The target is a predicted transcriptional regulator from Flavobacteriaceae.

Target sequence: MKQYTDKEFDILTILWNCKEASVQEVHEKLNSSSGYTTTLKLMQIMFDKGFVERRKEGKKHIYVPLVDQEKAQESGIKKMISGLFGGSKLSFAQSFLGNTKPSKEELEAIKEMIEKIEKDAGDSL

Starting binder: SAVVQILFLINVFKMLFKKLGASKKEMKKIDKKIDKESDKSIKKVKKLKDPEEIKKAIKDFFYFLIDLVVAFLAAKRNQ

Co-folded model of the target and the binder:
């Protein structure tokens, strides 16, 4: 289920990490080629959608996330792991990150699987 | 962006430690370790130009986080 655009999720990720931030602070952490005005417009749209709230502090607005972090992160976790690892042998890792009580054996299995995948990719280079 | 991906991993794993039962004292130690290592990773990915080197740096940070969880669970069993 995809409720947020990739750009909206990136902004939410920054806000969850910082707890609150100005448009300039978000823009700097995005580290993208897009200009400040694009970030401003996106955050105004997110305010209109109810994804963030804001308050005025002097001449600038400070934004806070309204979206529940735990519920929103599940699909983002799967997408990140797929992009980093190619996706095909990582269903266990994706399931693990959704599991709130993994065993030590599960964690070690994921670590070994990830190390094997990276070694195999390095050998192909 | 690579910085946002590192921030995302921080958010996910800090929440995971809380769900695994880390006390406030344990979370302070975990936060400090994560923040120190993430600062190194963020500085590294900002300097790198090659997409594959950037991807490896993010994977290395993920490995660090997994090792930290494994160590936490091992310490928890011995308490």
């Amino acid at each position: 289920m995809k409720q947020y655009t990739d750009k909206e999720f990136d902004i939410l990720t920054i806000l969850w990490n910082c707890k609150e931030a100005s448009v300039q602070e978000v823009h700097e952490k995005l580290n993208s080629s897009s200009g400040y005005t694009t970030t401003l417009k996106l955050m105004q749209i997110m305010f209109d959608k109810g994804f963030v709230e804001r308050r005025k502090e002097g001449k600038k607005h400070i934004y806070v996330p309204l979206v529940d972090q735990e519920k929103a992160q599940e699909s983002g976790i799967k997408k990140m792991i797929s992009g980093l690892f190619g996706g095909s042998k990582l269903s266990f890792a994706q399931s693990f990150l959704g599991n709130t009580k993994p065993s030590k054996e599960e964690l070690e299995a994921i670590k070994e699987m990830i190390e094997k995948i990276e070694k195999d990719a390095g050998d192909s280079l | 962006s690579a910085v946002v991906q590192i921030l995302f991993l921080i958010n996910v794993f800090k929440m995971l430690f809380k769900k695994l039962g880390a006390s406030k004292k344990e979370m302070k130690k975990i936060d400090k370790k994560i923040d120190k290592e993430s600062d190194k990773s963020i500085k590294k990915v900002k300097k790198l130009k090659d997409p594959e080197e950037i991807k490896k740096a993010i994977k290395d940070f993920f490995y660090f986080l997994i090792d930290l969880v494994v160590a936490f669970l091992a310490a928890k069993r011995n308490q």

All structures and binding outcomes here are computed predictions, not measurements.

## Variant 1

What does L7M+K59M+V70A do to the starting binder?

Predicted affinity is about unchanged, so the start remains the running best. On binder helix 1, M7 adds target I14 to its contacts with N17 and K29. On helix 3, M59 releases target L84 and F85, and A70 releases target L107 and E108. The pose shifts, and gains may offset losses.

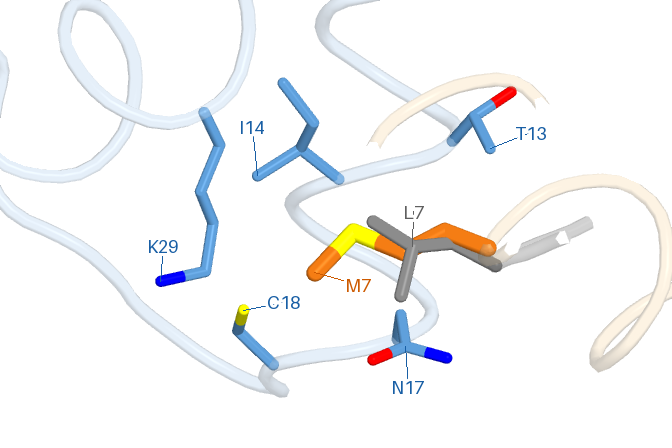
L7M near target I14, N17 and K29, with the old side chain gray, the new one orange and target residues blue. Only one of the repeated predictions is pictured each time, with dashes for its possible hydrogen bonds; the text counts only contacts that most of the models share.

## Variant 2

How does L7E+I66V+D67A fare?

It is predicted to destabilize the complex greatly. With no reliable placement, only the old contacts offer clues: L7 lies against target N17 and K29, while I66 and D67 engage target K111. Removing D67's charge rules out its salt bridge, one plausible cost.

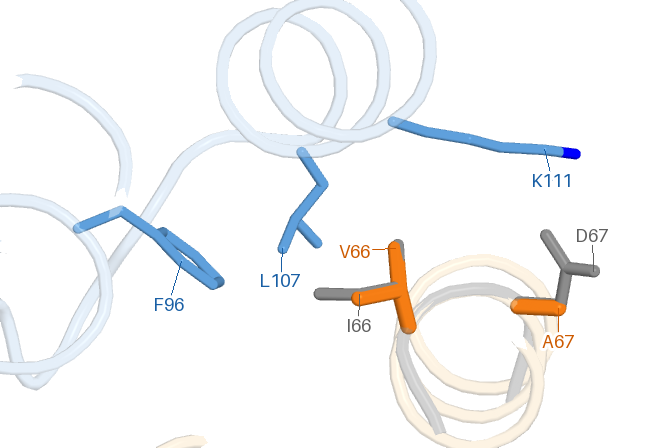
I66V+D67A overlaid on the earlier pose, near target F96, L107 and K111.

## Variant 3

What follows from Q5V+K55Y+K56H?

The binder is less likely to bind, by the model, and its position becomes uncertain. Originally Q5 touches target M80 and K55 touches target L84, while K56 has no consistent partner. Disturbing those contacts may explain the decline.

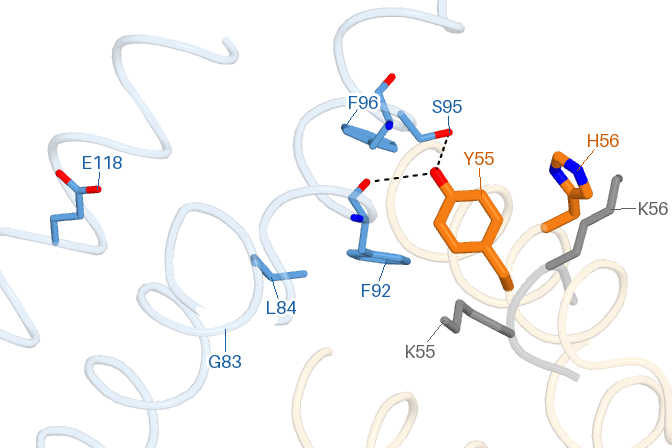
K55Y+K56H with target G83, L84 and F96.

## Variant 4

Does L7A+Y63R+A74G help or hurt?

It is expected to hurt badly, leaving no dependable pose. Alanine shortens L7's reach toward target N17 and K29, and arginine replaces a ring that rests on target I114 and hydrogen-bonds to E118. Glycine may also loosen binder helix 3.

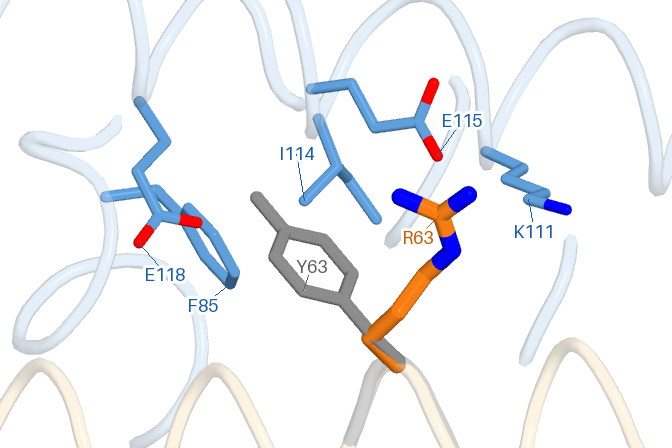
Y63R overlaid on the earlier pose, near target K111, I114 and E118.

## Variant 5

What is the effect of F8V+K19S?

Expected affinity falls sharply, and the model cannot settle on a pose. Binder F8 normally nestles among target F9, T13, Q73, G76, I77 and M80, while K19 forms a salt bridge with target E70. Valine probably underfills that pocket, and serine offers no charge.

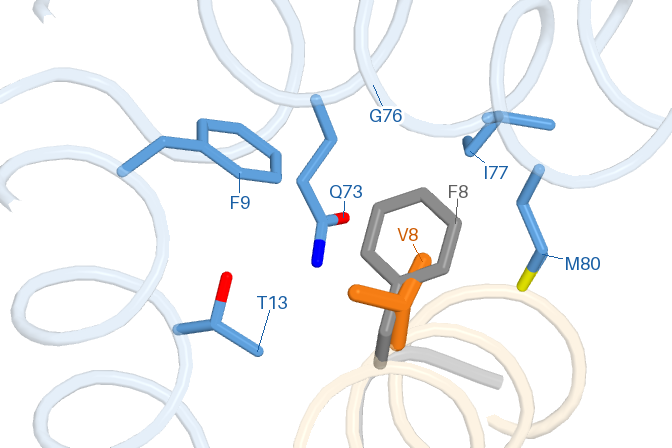
F8V among target F9, T13, I77 and M80.

## Variant 6

How does I10T+Y63I+R77E compare?

It is predicted to stabilize the complex and becomes the running best. I63 gives up tyrosine's hydrogen bond to target E118 but lies against target K111 and I114. E77 gains a salt bridge to target K104, a charge arginine could not complement. Position 10 still only grazes target N17, so the helix 3 changes seem the likelier contributors.

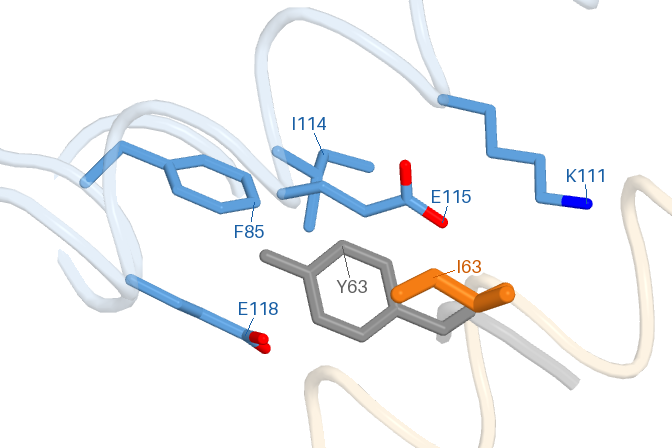
Y63I beside target K111, I114 and E118.

## Variant 7

What happens with F8L+T10A+N11S?

These changes are expected to reduce affinity. L8 stays in the pocket but loses target T13 and Q73. S11 trades asparagine's hydrogen bonds to target N17 and the T13 backbone for one to Q69, while position 10 stays peripheral. Both smaller interface residues may reach too little of this target helix.

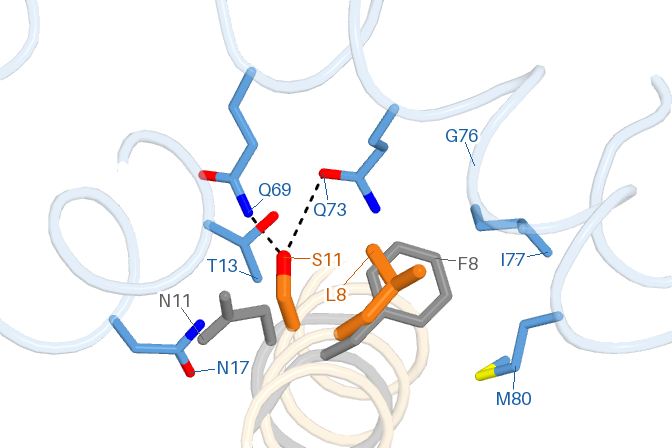
F8L+N11S near target T13, N17, Q69 and I77.

## Variant 8

Where does F8D+L16Q+K19D leave the binder?

It is far less likely to bind, by the model. D8 and Q16 hydrogen-bond to the target backbone at I77 and T100, respectively, but most of F8's packing disappears, as does K19's salt bridge to target E70. A carboxylate in a largely nonpolar pocket is probably costly.

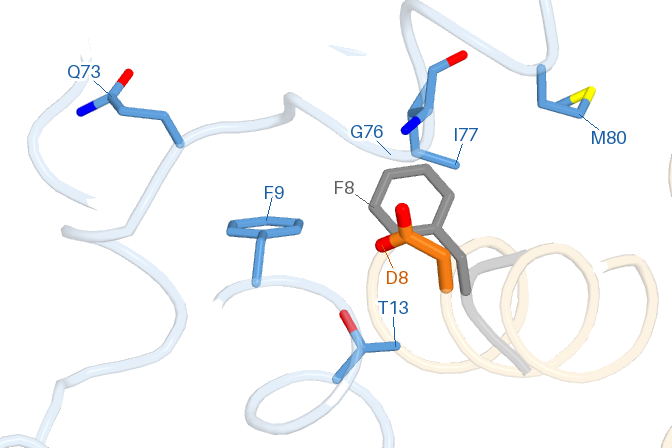
F8D amid target F9, G76, I77 and M80.

## Variant 9

What does M15Q+D67Y bring?

The pair is predicted to destabilize the complex. Q15 keeps target Q69 but loses E70, and Y67 leans on target I114 in place of the salt bridge to K111. The new packing apparently fails to repay these losses.

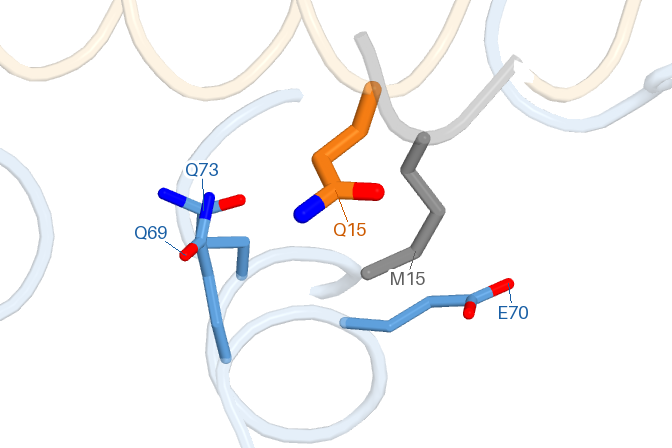
M15Q beside target Q69, E70 and Q73.

## Variant 10

How does the binder respond to K59A+F62Y in helix 3?

The changes are expected to hurt. In the running best, K59 and F62 both meet target F85 and I114, with K59 also reaching target L84 and E118. Neither replacement holds a lasting contact, and the binder moves. Alanine may be too short, and tyrosine's hydroxyl unwelcome on this greasy patch.

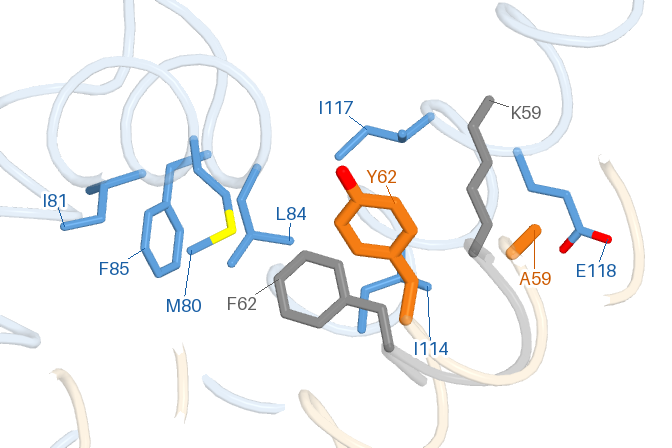
K59A+F62Y with target L84, F85 and I114.

## Variant 11

What comes of V4I+K59M?

It is expected to enhance affinity and is carried forward. I4 retains target D10, T13 and I14 but loses L30. M59 keeps lysine's partners and adds target I117, suggesting that a long, uncharged chain suits this patch. However, K59M also appears in the neutral variant 1, so its surroundings or V4I may matter.

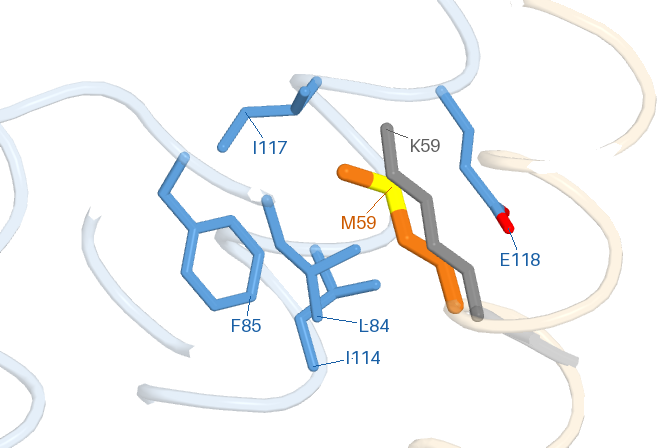
K59M against target L84, F85, I114, I117 and E118.

## Variant 12

Is M15Q+L16K+K19M more or less likely to bind?

Less likely, by the model. K16 keeps leucine's contact with target P102 and adds hydrogen bonds to the target backbone at F96, G98 and T100. But M19 forfeits the salt bridge to target E70 and the hydrogen bond to N99, and Q15 loses target Q69. Those losses seem to dominate.

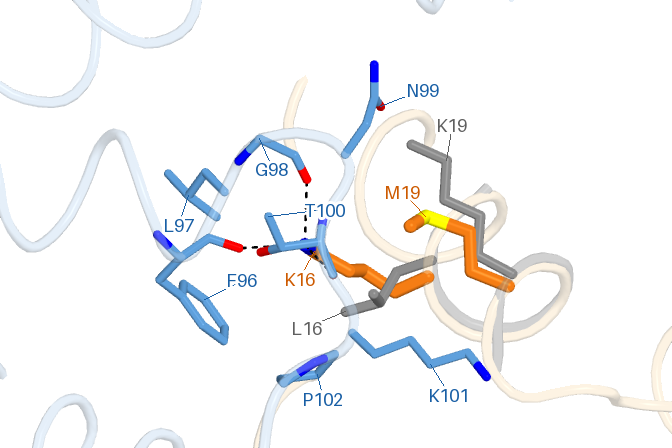
L16K+K19M along target F96 through P102.

## Variant 13

What results from F8Y+M15Q+D67S?

A large destabilization is predicted, with no trustworthy pose. The changes add a hydroxyl to the ring facing target I77 and M80, alter the residue beside target Q69 and E70, and remove the charge paired with target K111. Their separate costs cannot be resolved.

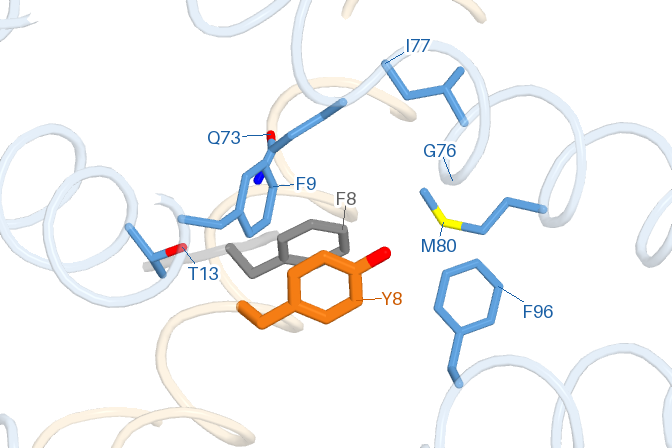
F8Y near target F9, I77, M80 and F96.

## Variant 14

What about M15Q+K19M alone?

It is expected to reduce affinity greatly. Q15 only brushes target Q69 and E70, and M19 skims the target's N99 to K101 loop without a salt bridge. Variant 12 differs only by L16K and suffers less, so K16 appears helpful in this setting, perhaps through its hydrogen bonds to the target backbone.

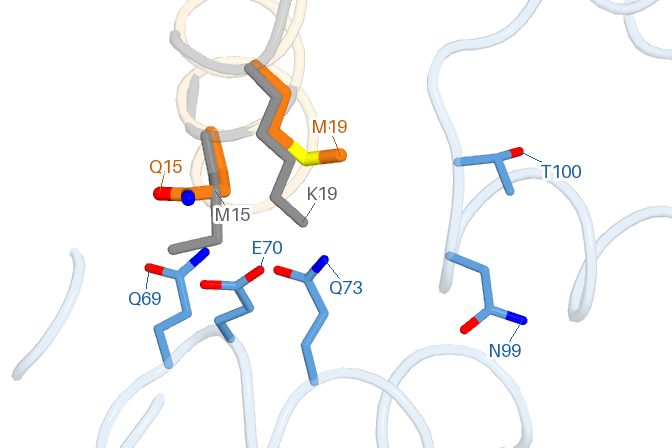
M15Q+K19M near target Q69, E70, N99 and T100.

## Variant 15

How does N11E+K19W+M59I turn out?

It is expected to hurt severely, and the binder's placement is unclear. Glutamate lacks the amide with which N11 bonds to target T13 and N17, and tryptophan cannot form a salt bridge with target E70. Branched isoleucine may also miss methionine's reach to target I117.

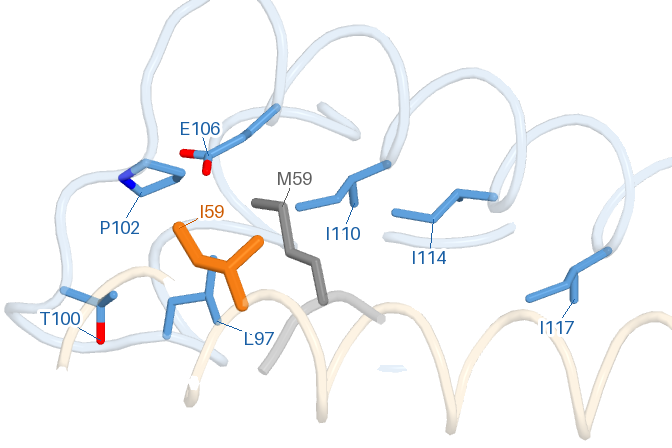
M59I with target I110, I114 and I117.

## Variant 16

What does the model make of F8Y+K19M?

It finds binding far less likely. The binder shifts, leaving Y8 with only target F9 from the original pocket, while M19 lands on target I77 instead of E70. Losing lysine's anchor could allow that slide, though tyrosine may contribute.

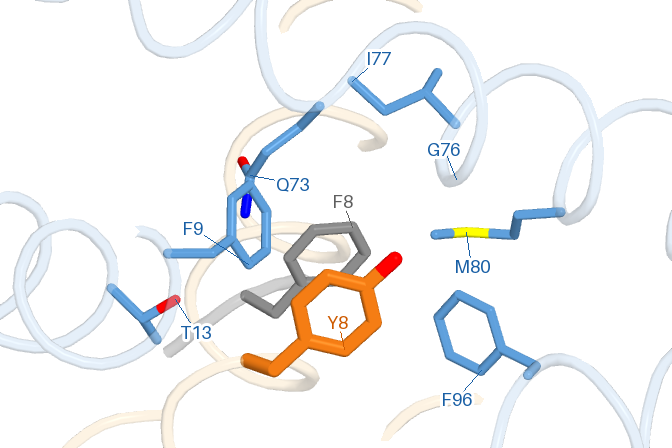
F8Y with target F9, T13, I77 and M80.

## Variant 17

Which way does V12D+I66F move affinity?

Steeply down, the model predicts, and it finds no convincing pose. V12 rests on target I77, where aspartate would probably bury a charge. I66 fits among target L107, I110 and K111, where phenylalanine could be too bulky.

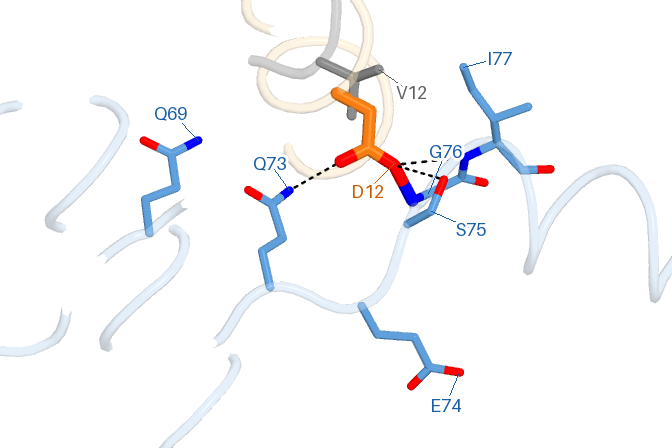
V12D near target Q73, E74 and I77.

## Variant 18

What is the outcome of L7S+K19E+I63F?

It is predicted to destabilize the complex strongly, leaving the new contacts uncertain. Glutamate at binder position 19 would likely repel target E70. Serine may also lose leucine's contact with target N17, and F63 may fit poorly against target K111 and I114, although the start accommodates a ring there.

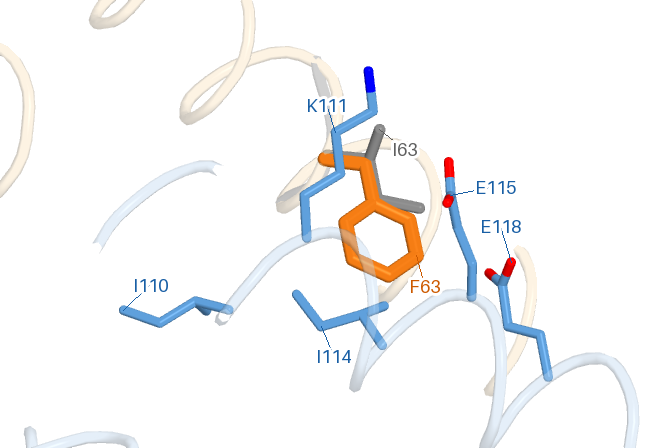
I63F overlaid on the earlier pose, near target K111, I114 and E118.

## Variant 19

How does L7M+F8Y+L16K perform?

It is expected to enhance affinity and becomes the running best. M7 extends from target N17 to I14 and K29. K16 hydrogen-bonds to the target backbone at F96, L97 and N99, while K19 keeps its salt bridge. Y8 holds target F9, I77 and M80 but loses the rest of the pocket, so it may be merely tolerated.

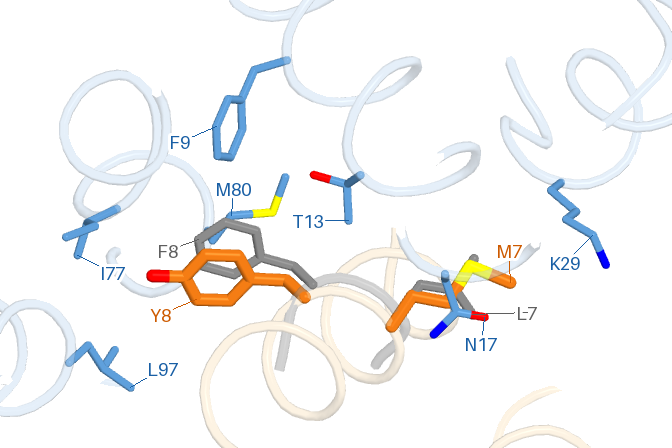
L7M+F8Y near target F9, N17, K29, I77 and M80.

## What this target wants

The best design overall is variant 19, carrying V4I+L7M+F8Y+I10T+L16K+K59M+Y63I+R77E. By the model, it is far more likely to bind than the start.

Final binder: SAVIQIMYLTNVFKMKFKKLGASKKEMKKIDKKIDKESDKSIKKVKKLKDPEEIKKAIMDFFIFLIDLVVAFLAAKENQ

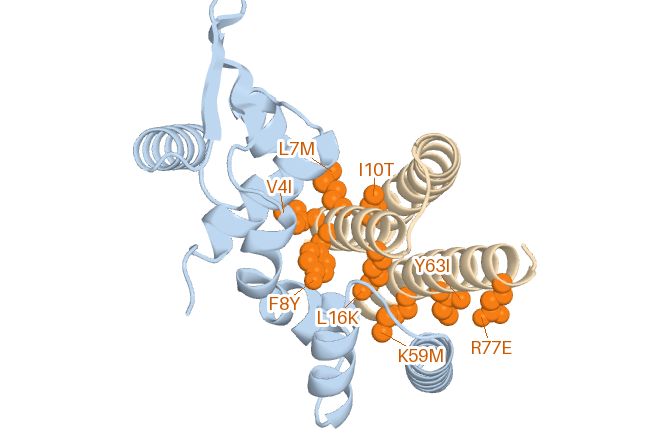
The final complex, with the target pale blue, the binder pale orange and side chains that differ from the start as orange spheres.

On binder helix 1, the predictions favor nonpolar chains at 4 and 7 against target I14, an aromatic ring at 8 among target F9, I77 and M80, and asparagine at 11 for target T13 and N17. They also favor lysines at 16 and 19, the first bonding to the target backbone around F96 to N99 and the second pairing with target E70.

On helix 3, they favor methionine at 59, phenylalanine at 62 and isoleucines at 63 and 66, covering the target surface formed by L84, F85, L107, I110, I114 and I117. Aspartate at 67 complements target K111.

The predictions argue against replacing binder K19 or D67, shrinking the ring at 8, or placing acids at 7, 8 or 12. Because these changes come in combinations, each individual preference remains an inference.